# Fitting a nanobody to a charged helical face of DUF1801

A helical surface that mixes charged and greasy side chains poses an awkward chemical problem. Burying hydrocarbon can pay well, but any charge buried alongside it loses its water and needs a new partner. This nanobody faced such a surface on a DUF1801 domain-containing protein from Flavobacteriaceae.

Target sequence: MKTIDGYIDEASEVTIPIISHLRVLIHKASPEITENIKWNSPSFELDGKIICSIMAFKKHVNFMFSHGKQFRDNPNLLVNIGEKFNMKGIKQITKISDLPDDKILIKYIQEAVRFSKGY

Starting nanobody: EVQLVESGGGVVQPGGSLRLSCAASGSIDRIYAMAWYRQAPGKQRELVALIVRSGRPYSADSVKGRFTISRVNAKDTVYLQMNSLRPEDTALYYCYMHARVGGSIDDYWGQGTLVTVSS

Predicted starting complex, target first:
Amino acid sequence: MKTIDGYIDEASEVTIPIISHLRVLIHKASPEITENIKWNSPSFELDGKIICSIMAFKKHVNFMFSHGKQFRDNPNLLVNIGEKFNMKGIKQITKISDLPDDKILIKYIQEAVRFSKGY
Amino acid sequence: EVQLVESGGGVVQPGGSLRLSCAASGSIDRIYAMAWYRQAPGKQRELVALIVRSGRPYSADSVKGRFTISRVNAKDTVYLQMNSLRPEDTALYYCYMHARVGGSIDDYWGQGTLVTVSS
Repeated sequence: MKTIDGYIDEASEVTIPIISHLRVLIHKASPEITENIKWNSPSFELDGKIICSIMAFKKHVNFMFSHGKQFRDNPNLLVNIGEKFNMKGIKQITKISDLPDDKILIKYIQEAVRFSKGY
Repeated sequence: EVQLVESGGGVVQPGGSLRLSCAASGSIDRIYAMAWYRQAPGKQRELVALIVRSGRPYSADSVKGRFTISRVNAKDTVYLQMNSLRPEDTALYYCYMHARVGGSIDDYWGQGTLVTVSS
């Protein structure tokens, strides 16, 4: 079974800093979040439920939230990830400056946690 | 507690060489990746070289063949060997580390060491 450590070890040099930055923020947003690999991609989970996921490609990263379609505050920053998924995310991240400020990202991660608990 | 200390910067003529070193001080549980970035005046910080935990190195296209990153596994130190230096390599060079320290995963940055390539 692969780990996020191993995922970083095999990722492209362009995407490693992005994956690392997101990983840090996810744990800051909710220290109880645990790491897993699902469908060959990092999965960040709480009580067995997926909160958010990272999918790294050769030159970009997509960052996805479970239940993102149900966020109360959904600025133009978040886009749908496929029509059949209940997910929103940030696509085509090629550098850290493509991400919103850390405080905004932490807010969205905390919203995903809140929804996973039924709030 | 954990600090990255860069050294080896200086003034050198075009065609010359420098070796930068970055030592991580403090108790580190696990290093996942280390890298060198640089920032020239008026430009964005850019990745120069990166090495992952397994020892796989990368150098950016602009420095490939001239700069080599290496790491001493018994020490938390990385080096950047810079050969065939050019005026456009003039920049502040920063060490970066993605690591677990005290059970927490975080990113660390050094203060930078200045490299000036001038006649």

The site ran from the target's acidic D5, D9 and E13, past I16, P17, S20 and V24, to the basic R23 and K28. Numbering is sequential along each chain, with no antibody scheme applied. All structures and binding changes here are computational predictions, not observations. Each variant was built on the best design so far, the baseline, and compared with it.

## Y32L/R56L

The binder's Y32, in CDR1, lay against the target's D5, while R56 in CDR2 hydrogen-bonded to the backbone of target D9 and A11. Replacing both with leucine was predicted to be highly unfavorable for binding. The model could not place the variant reliably. Leucine's side chain cannot hydrogen-bond, a plausible handicap here, but either change could have been responsible.

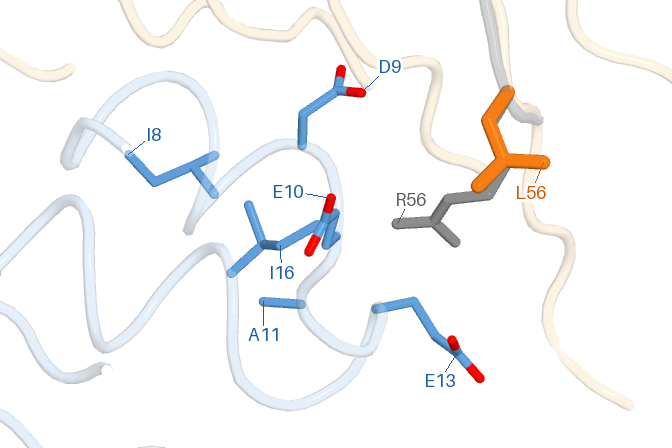
R56L overlaid on the earlier pose near target D9 and A11, with the old side chain gray, the new one orange and target residues blue. Dashes in these pictures mark polar contacts in a single prediction; the text goes by what most predictions agree on, which may be fewer bonds.

## Y32R

This variant changed only the tyrosine beside target D5. Arginine there greatly weakened the predicted interaction, and no trustworthy pose emerged. A salt bridge to D5 might seem attractive, but the target's R23 was also nearby and may have repelled the new charge.

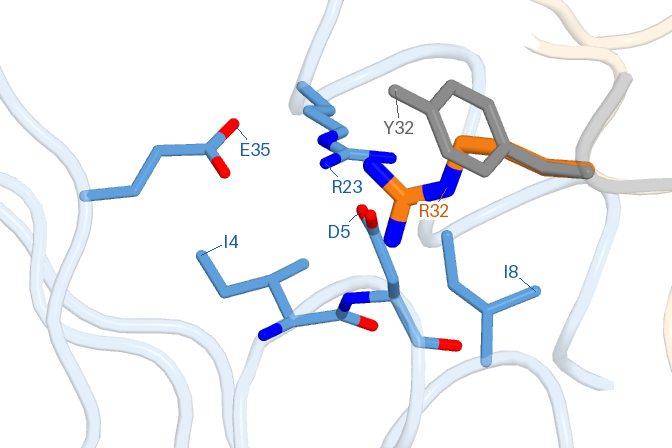
Y32R overlaid on the earlier pose, near target D5 and R23.

## I105R

In CDR3, the binder's I105 rested against target R23. The arginine variant was computed to bind far less strongly than the baseline, and its position on the target was uncertain. Setting one positive charge beside another, while giving up a hydrophobic contact, was the likely trouble.

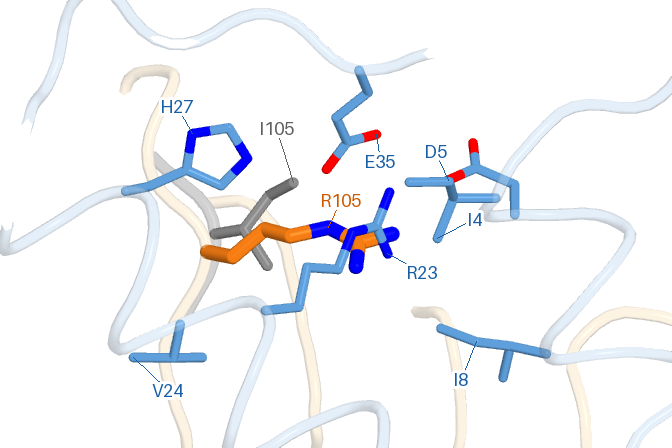
I105R overlaid on the earlier pose, near target R23, V24 and H27.

## R56Q

Here the binder's R56, which bonded to the backbone of target D9 and A11, was changed alone. The predicted effect was strongly unfavorable, with no dependable pose. Glutamine can donate hydrogen bonds but is shorter and neutral, so arginine's reach and charge probably mattered in this acidic region.

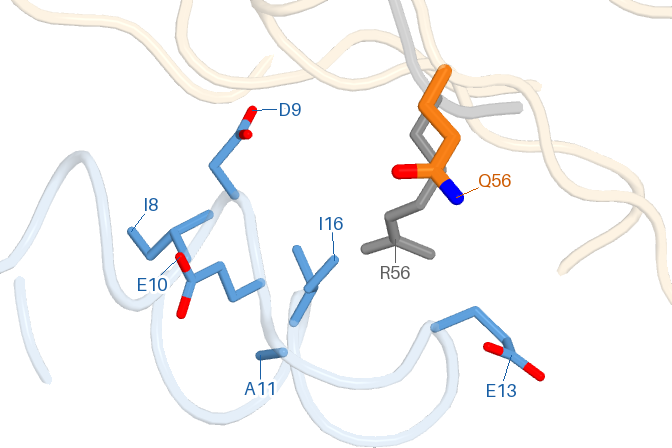
R56Q overlaid on the earlier pose, near target D9, A11 and E13.

## A33L/H98I

The binder's A33 in CDR1 grazed target I16, and H98 in CDR3 touched S20 and hydrogen-bonded to R23. Together, the changes strengthened the modelled interaction, and this variant became the baseline.

L33 brushed target I16 and S20, while I98 sat against S20 and V24, without the bond to R23. Elsewhere, binder V52 reached I16 and R53 gained a salt bridge to D5, though S54 lost its backbone bond to D9 and I105 left R23. Better hydrophobic coverage may have outweighed those losses, but neither change could be credited alone.

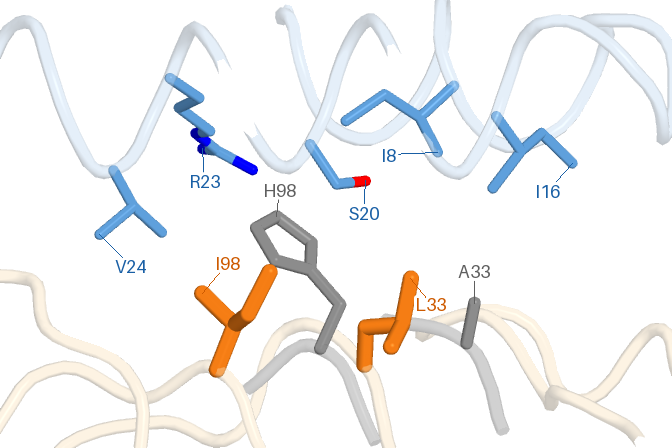
H98I and A33L near target I16, S20, R23 and V24.

## Y58V

The binder's Y58, in CDR2, now leaned on target E13 and I16. With valine there, the variant was predicted to bind far more strongly, and it became the new baseline. V58 kept only the E13 contact, so the contacts did not explain the gain. Perhaps the bulky ring had been crowding the interface.

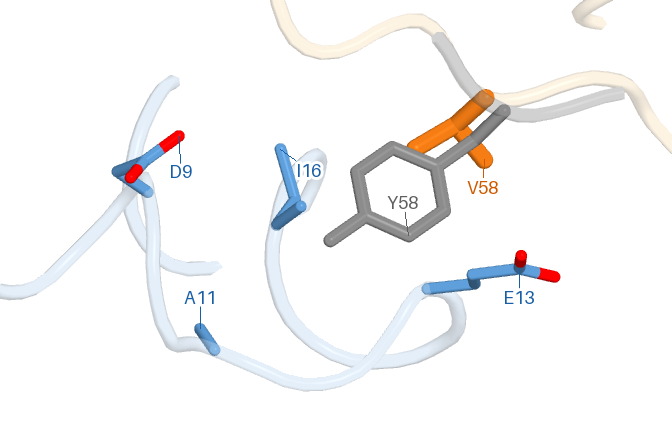
Y58V beside target E13 and I16.

## S54H/I98V

The binder's S54 in CDR2 touched and hydrogen-bonded to target D9, and I98 covered S20 and V24. This pair of changes was very unfavorable for predicted binding. H54 preserved the D9 interactions, whereas V98 held V24 but lost S20. Shortening that side chain may have left a gap, though the larger histidine could also have carried a cost.

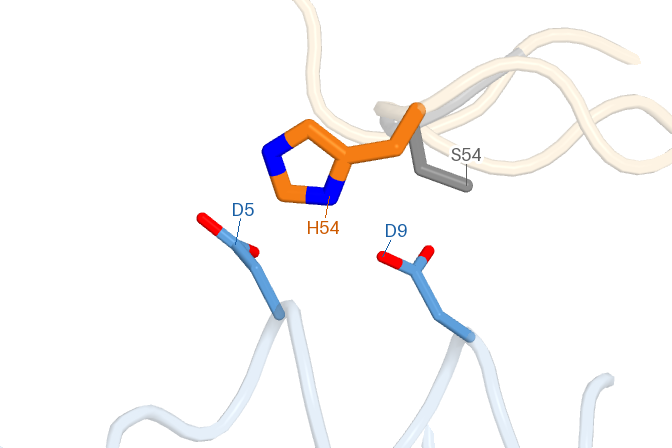
S54H beside target D5 and D9.

## Y32N/V58N

At this stage, binder Y32 touched target D5 and R23, and V58 touched E13. Asparagine at both positions weakened the computed interaction.

N32 hydrogen-bonded to D5 but lost the ring's packing, while N58 stayed against E13. Binder S54 regained its backbone bond to D9, and R100 formed a salt bridge with target E35 while coming close to the like-charged R23. The new polar bonds apparently could not offset the lost packing or that repulsion.

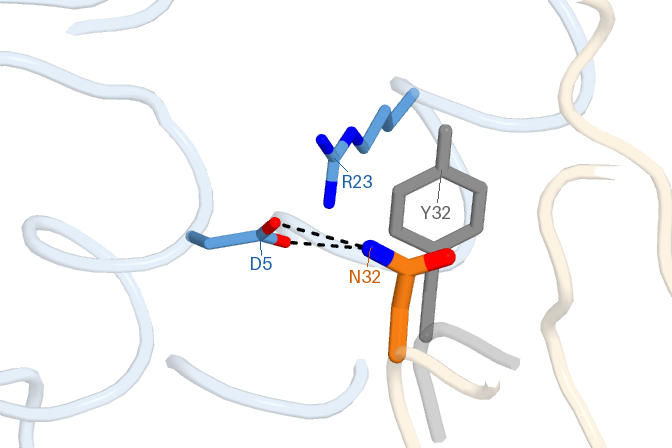
Y32N beside target D5 and R23.

## I105L

The binder's I105 now lay against target H27. The leucine variant was expected to bind about as strongly as the baseline, which kept isoleucine. L105 touched R23 and V24 as well as H27, yet the wider contact brought no clear benefit. A similarly sized aliphatic group seemed to serve equally well.

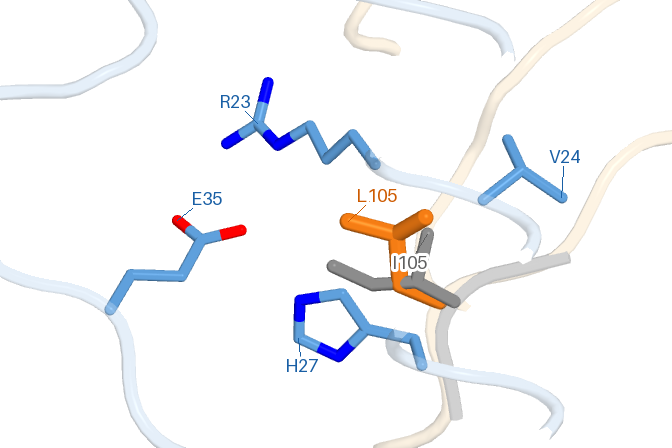
I105L among target R23, V24 and H27.

## S54R/I98Y

Binder S54, bonded to target D9, and I98, against S20 and V24, were both enlarged. The predicted effect on binding was severely unfavorable, and the model found no convincing pose. Either bulky replacement may have crowded its site, and the pairing left open which.

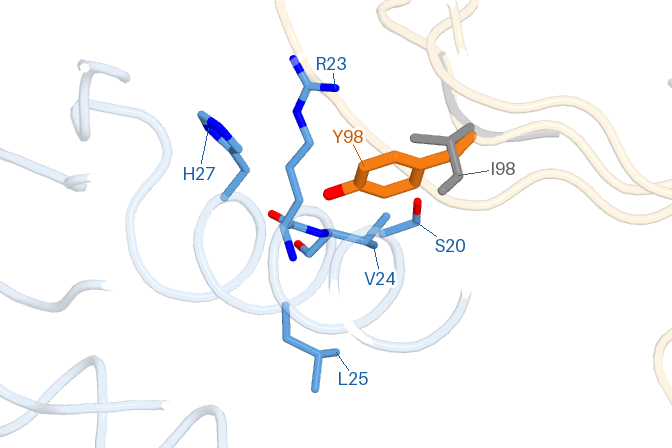
I98Y overlaid on the earlier pose, near target S20, R23 and V24.

## S104D

The binder's S104 in CDR3 only skimmed target P31. Aspartate weakened the predicted interaction. D104 made the same faint contact, so the contacts offered no explanation, although a charge without a partner might have been costly.

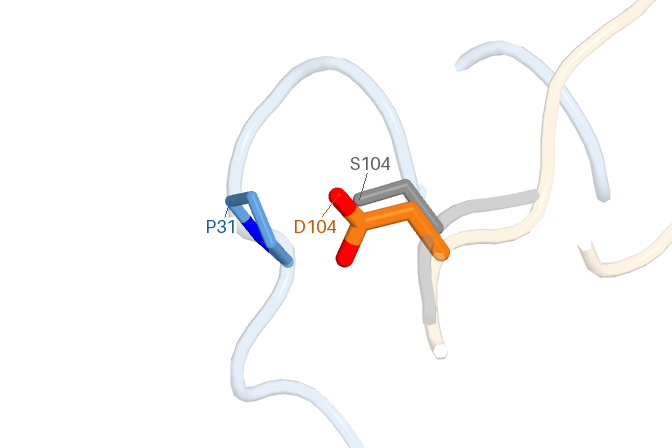
S104D beside target P31.

## Y96T/D107S

In CDR3, binder Y96 brushed target V24, while D107 rested on V24 and formed a salt bridge with K28. The variant was modelled to bind less strongly than the baseline. T96 had no persistent contact with the target, and S107 merely grazed V24. Losing the salt bridge and uncovering V24 were both plausible causes.

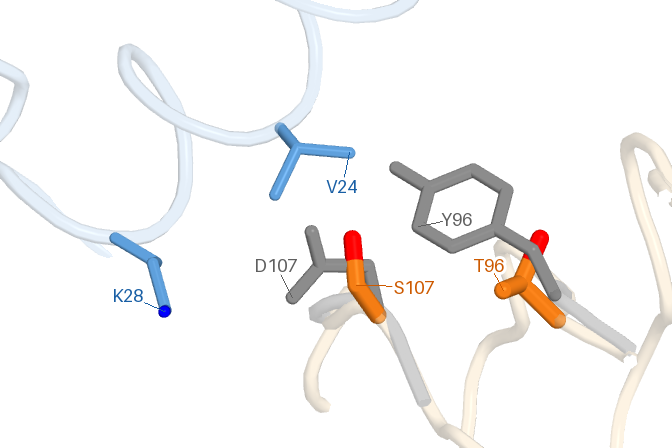
D107S and Y96T near target V24 and K28.

## S104D/I105T

This variant changed binder S104, at the edge of target P31, together with I105, against H27. It was computed to be highly unfavorable, although both contacts survived. Because S104D alone had cost less, threonine probably added to the damage, perhaps by offering H27 a smaller, more polar surface.

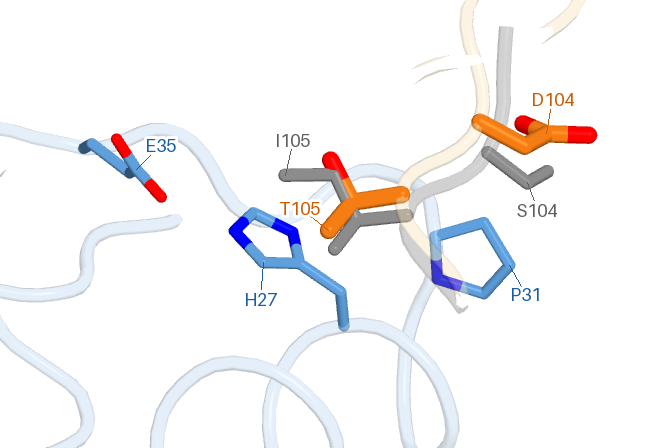
I105T and S104D near target H27 and P31.

## R30I

The binder's R30 in CDR1 formed a salt bridge with target D5. Isoleucine left the predicted interaction essentially unchanged and was not carried forward. I30 made no lasting target contact, suggesting that the bridge contributed little, possibly because binder R53 already paired with D5.

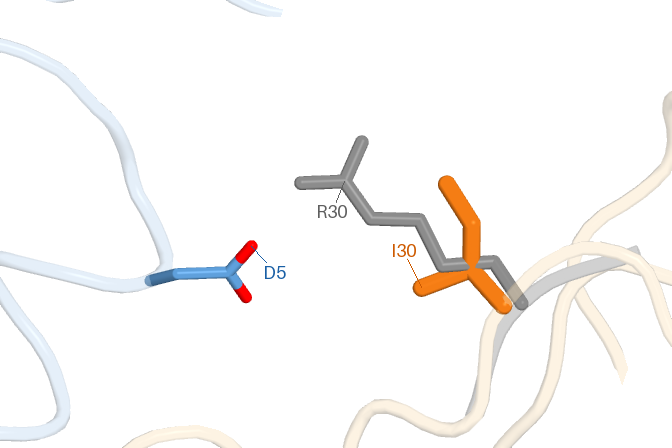
R30I near target D5.

## Y32H

Binder Y32 still lay against target D5 and R23. The histidine variant was predicted to bind more strongly and became the baseline.

H32 kept both contacts and added a hydrogen bond to D5, while binder R53 and S54 gained backbone bonds to target D9. Histidine seemed to combine tyrosine's flat ring with the hydrogen bond asparagine had made. Being mostly neutral, it would also suit R23 better than arginine would.

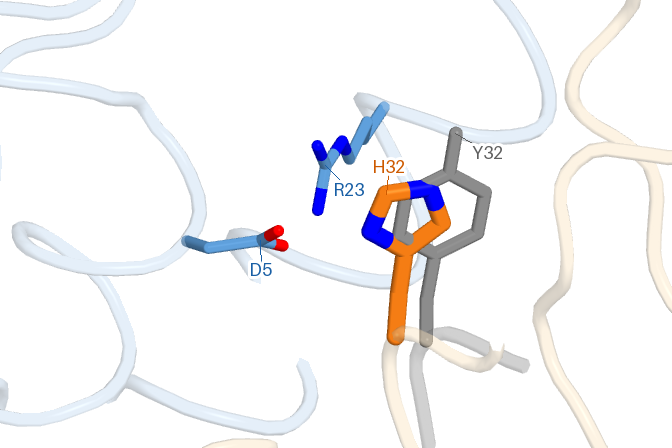
Y32H beside target D5 and R23.

## L50Q

The binder's L50 in CDR2 covered target I16 and P17. Glutamine was strongly unfavorable for modelled binding. Q50 retained P17 but lost I16, and its amide was probably a poor match for a patch made of hydrocarbon.

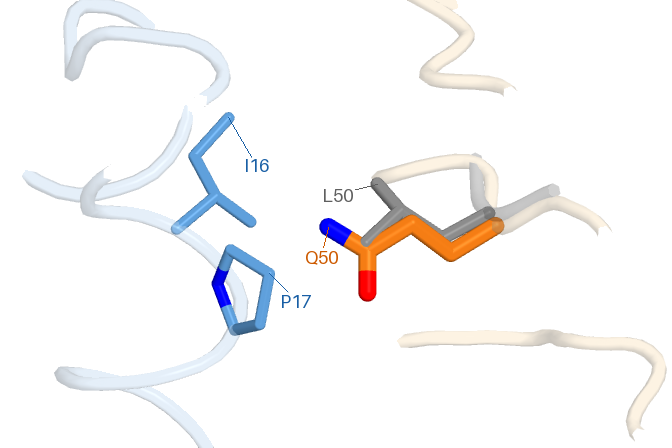
L50Q beside target I16 and P17.

## I105Y

Binder I105, against target H27, was exchanged for an aromatic residue. This sharply weakened the predicted interaction. Y105 touched R23, V24 and H27 and even hydrogen-bonded to R23, but binder H32 lost R23 and the framework's L47 lost target P17. The ring may have won its local contacts by nudging the rest of the nanobody out of place.

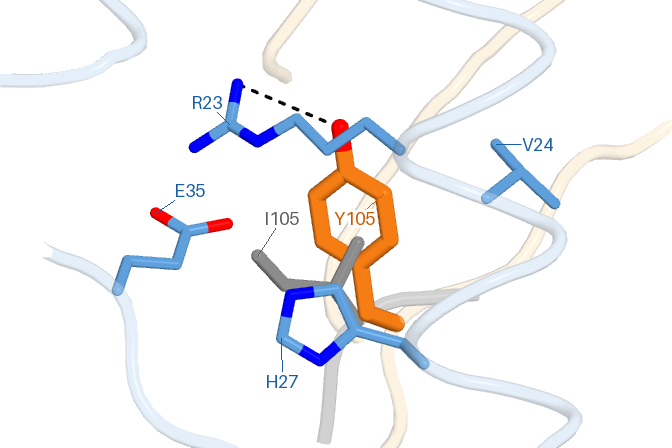
I105Y among target R23, V24 and H27.

## D107M

The binder's D107, which touched target V24 and paired with K28, was this time changed alone. The methionine variant was expected to bind less strongly than the baseline.

M107 reached target H21 and V24 but gave up the salt bridge. Binder I105 gained R23, yet H32 lost its packing against D5 and R23, L47 lost P17, and D61 approached the like-charged target E13. As with the variant carrying serine here, the result suggested that pairing with K28 was valuable.

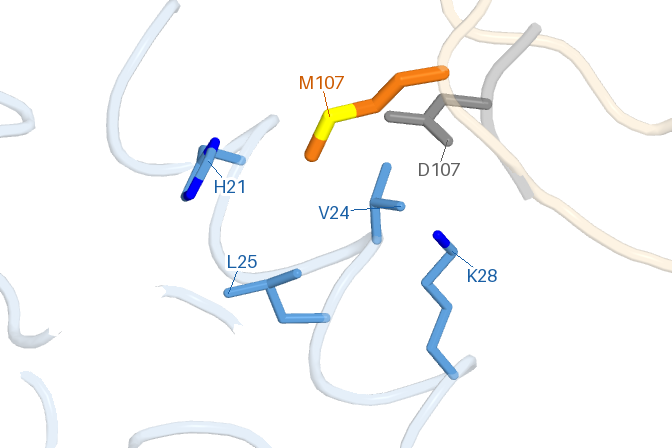
D107M near target H21, V24 and K28.

## R53K

The binder's R53 in CDR2 lay against target D5, formed a salt bridge with it and used its backbone to bond to D9. Lysine was predicted to be roughly neutral for binding, and the baseline kept arginine. K53 reproduced all these interactions, though binder R30 lost its bridge to D5. Either long, positive side chain appeared adequate.

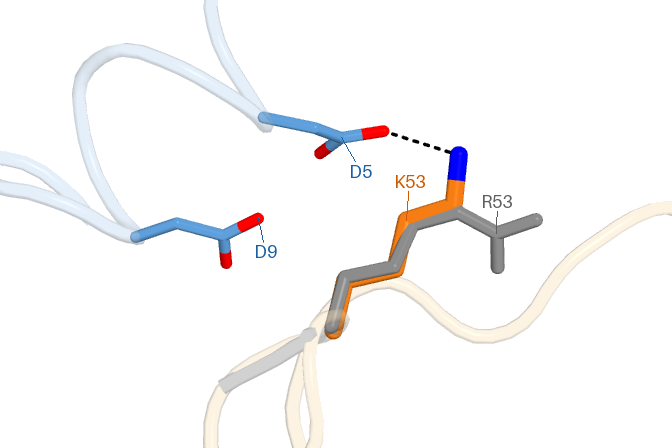
R53K beside target D5 and D9.

## The resulting design

The best design carried Y32H/A33L/Y58V/H98I. It was predicted to bind far more strongly than the starting nanobody, with a confidently modelled interface.

Final nanobody: EVQLVESGGGVVQPGGSLRLSCAASGSIDRIHLMAWYRQAPGKQRELVALIVRSGRPVSADSVKGRFTISRVNAKDTVYLQMNSLRPEDTALYYCYMIARVGGSIDDYWGQGTLVTVSS

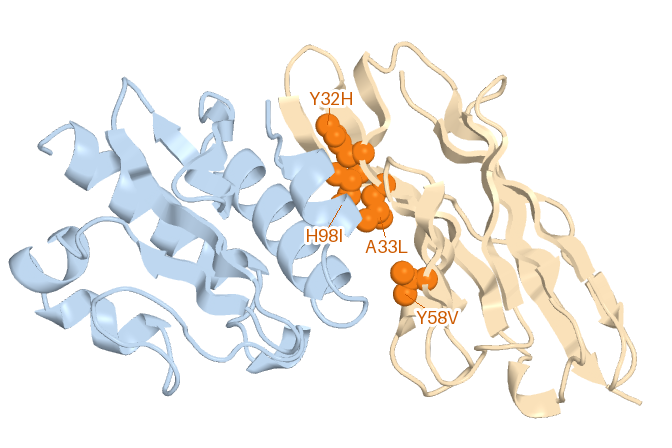
The final complex, with the target pale blue, the binder pale orange and side chains that differ from the start as orange spheres.

## What this target wants from a binder

At the target's acidic end, the predictions favored hydrogen-bond donors and well-placed positive charge. That meant histidine at binder position 32 for D5, arginine or lysine at 53, and R56 for the backbone of D9 and A11. Serine at 54 remained the safest choice beside D9, although its replacements were never tested alone. R30's salt bridge appeared dispensable.

Across the middle, the predictions favored aliphatic side chains of moderate size: binder L50 and V52 around target I16, I98 against S20 and V24 (introduced together with L33), and isoleucine or leucine at 105 against H27. Valine at 58, beside target E13, was much preferred to tyrosine. At the basic end, binder D106 and D107 paired with target K28, and the acid at 107 looked worth keeping.

The predictions argued against arginine at binder positions 32 and 105 near target R23, glutamine at 50 or 56, aspartate at 104 and tyrosine at 105. Extra local contacts were a poor guide by themselves, and the favored side chains seemed to be those that matched their patch without disturbing the rest of the interface.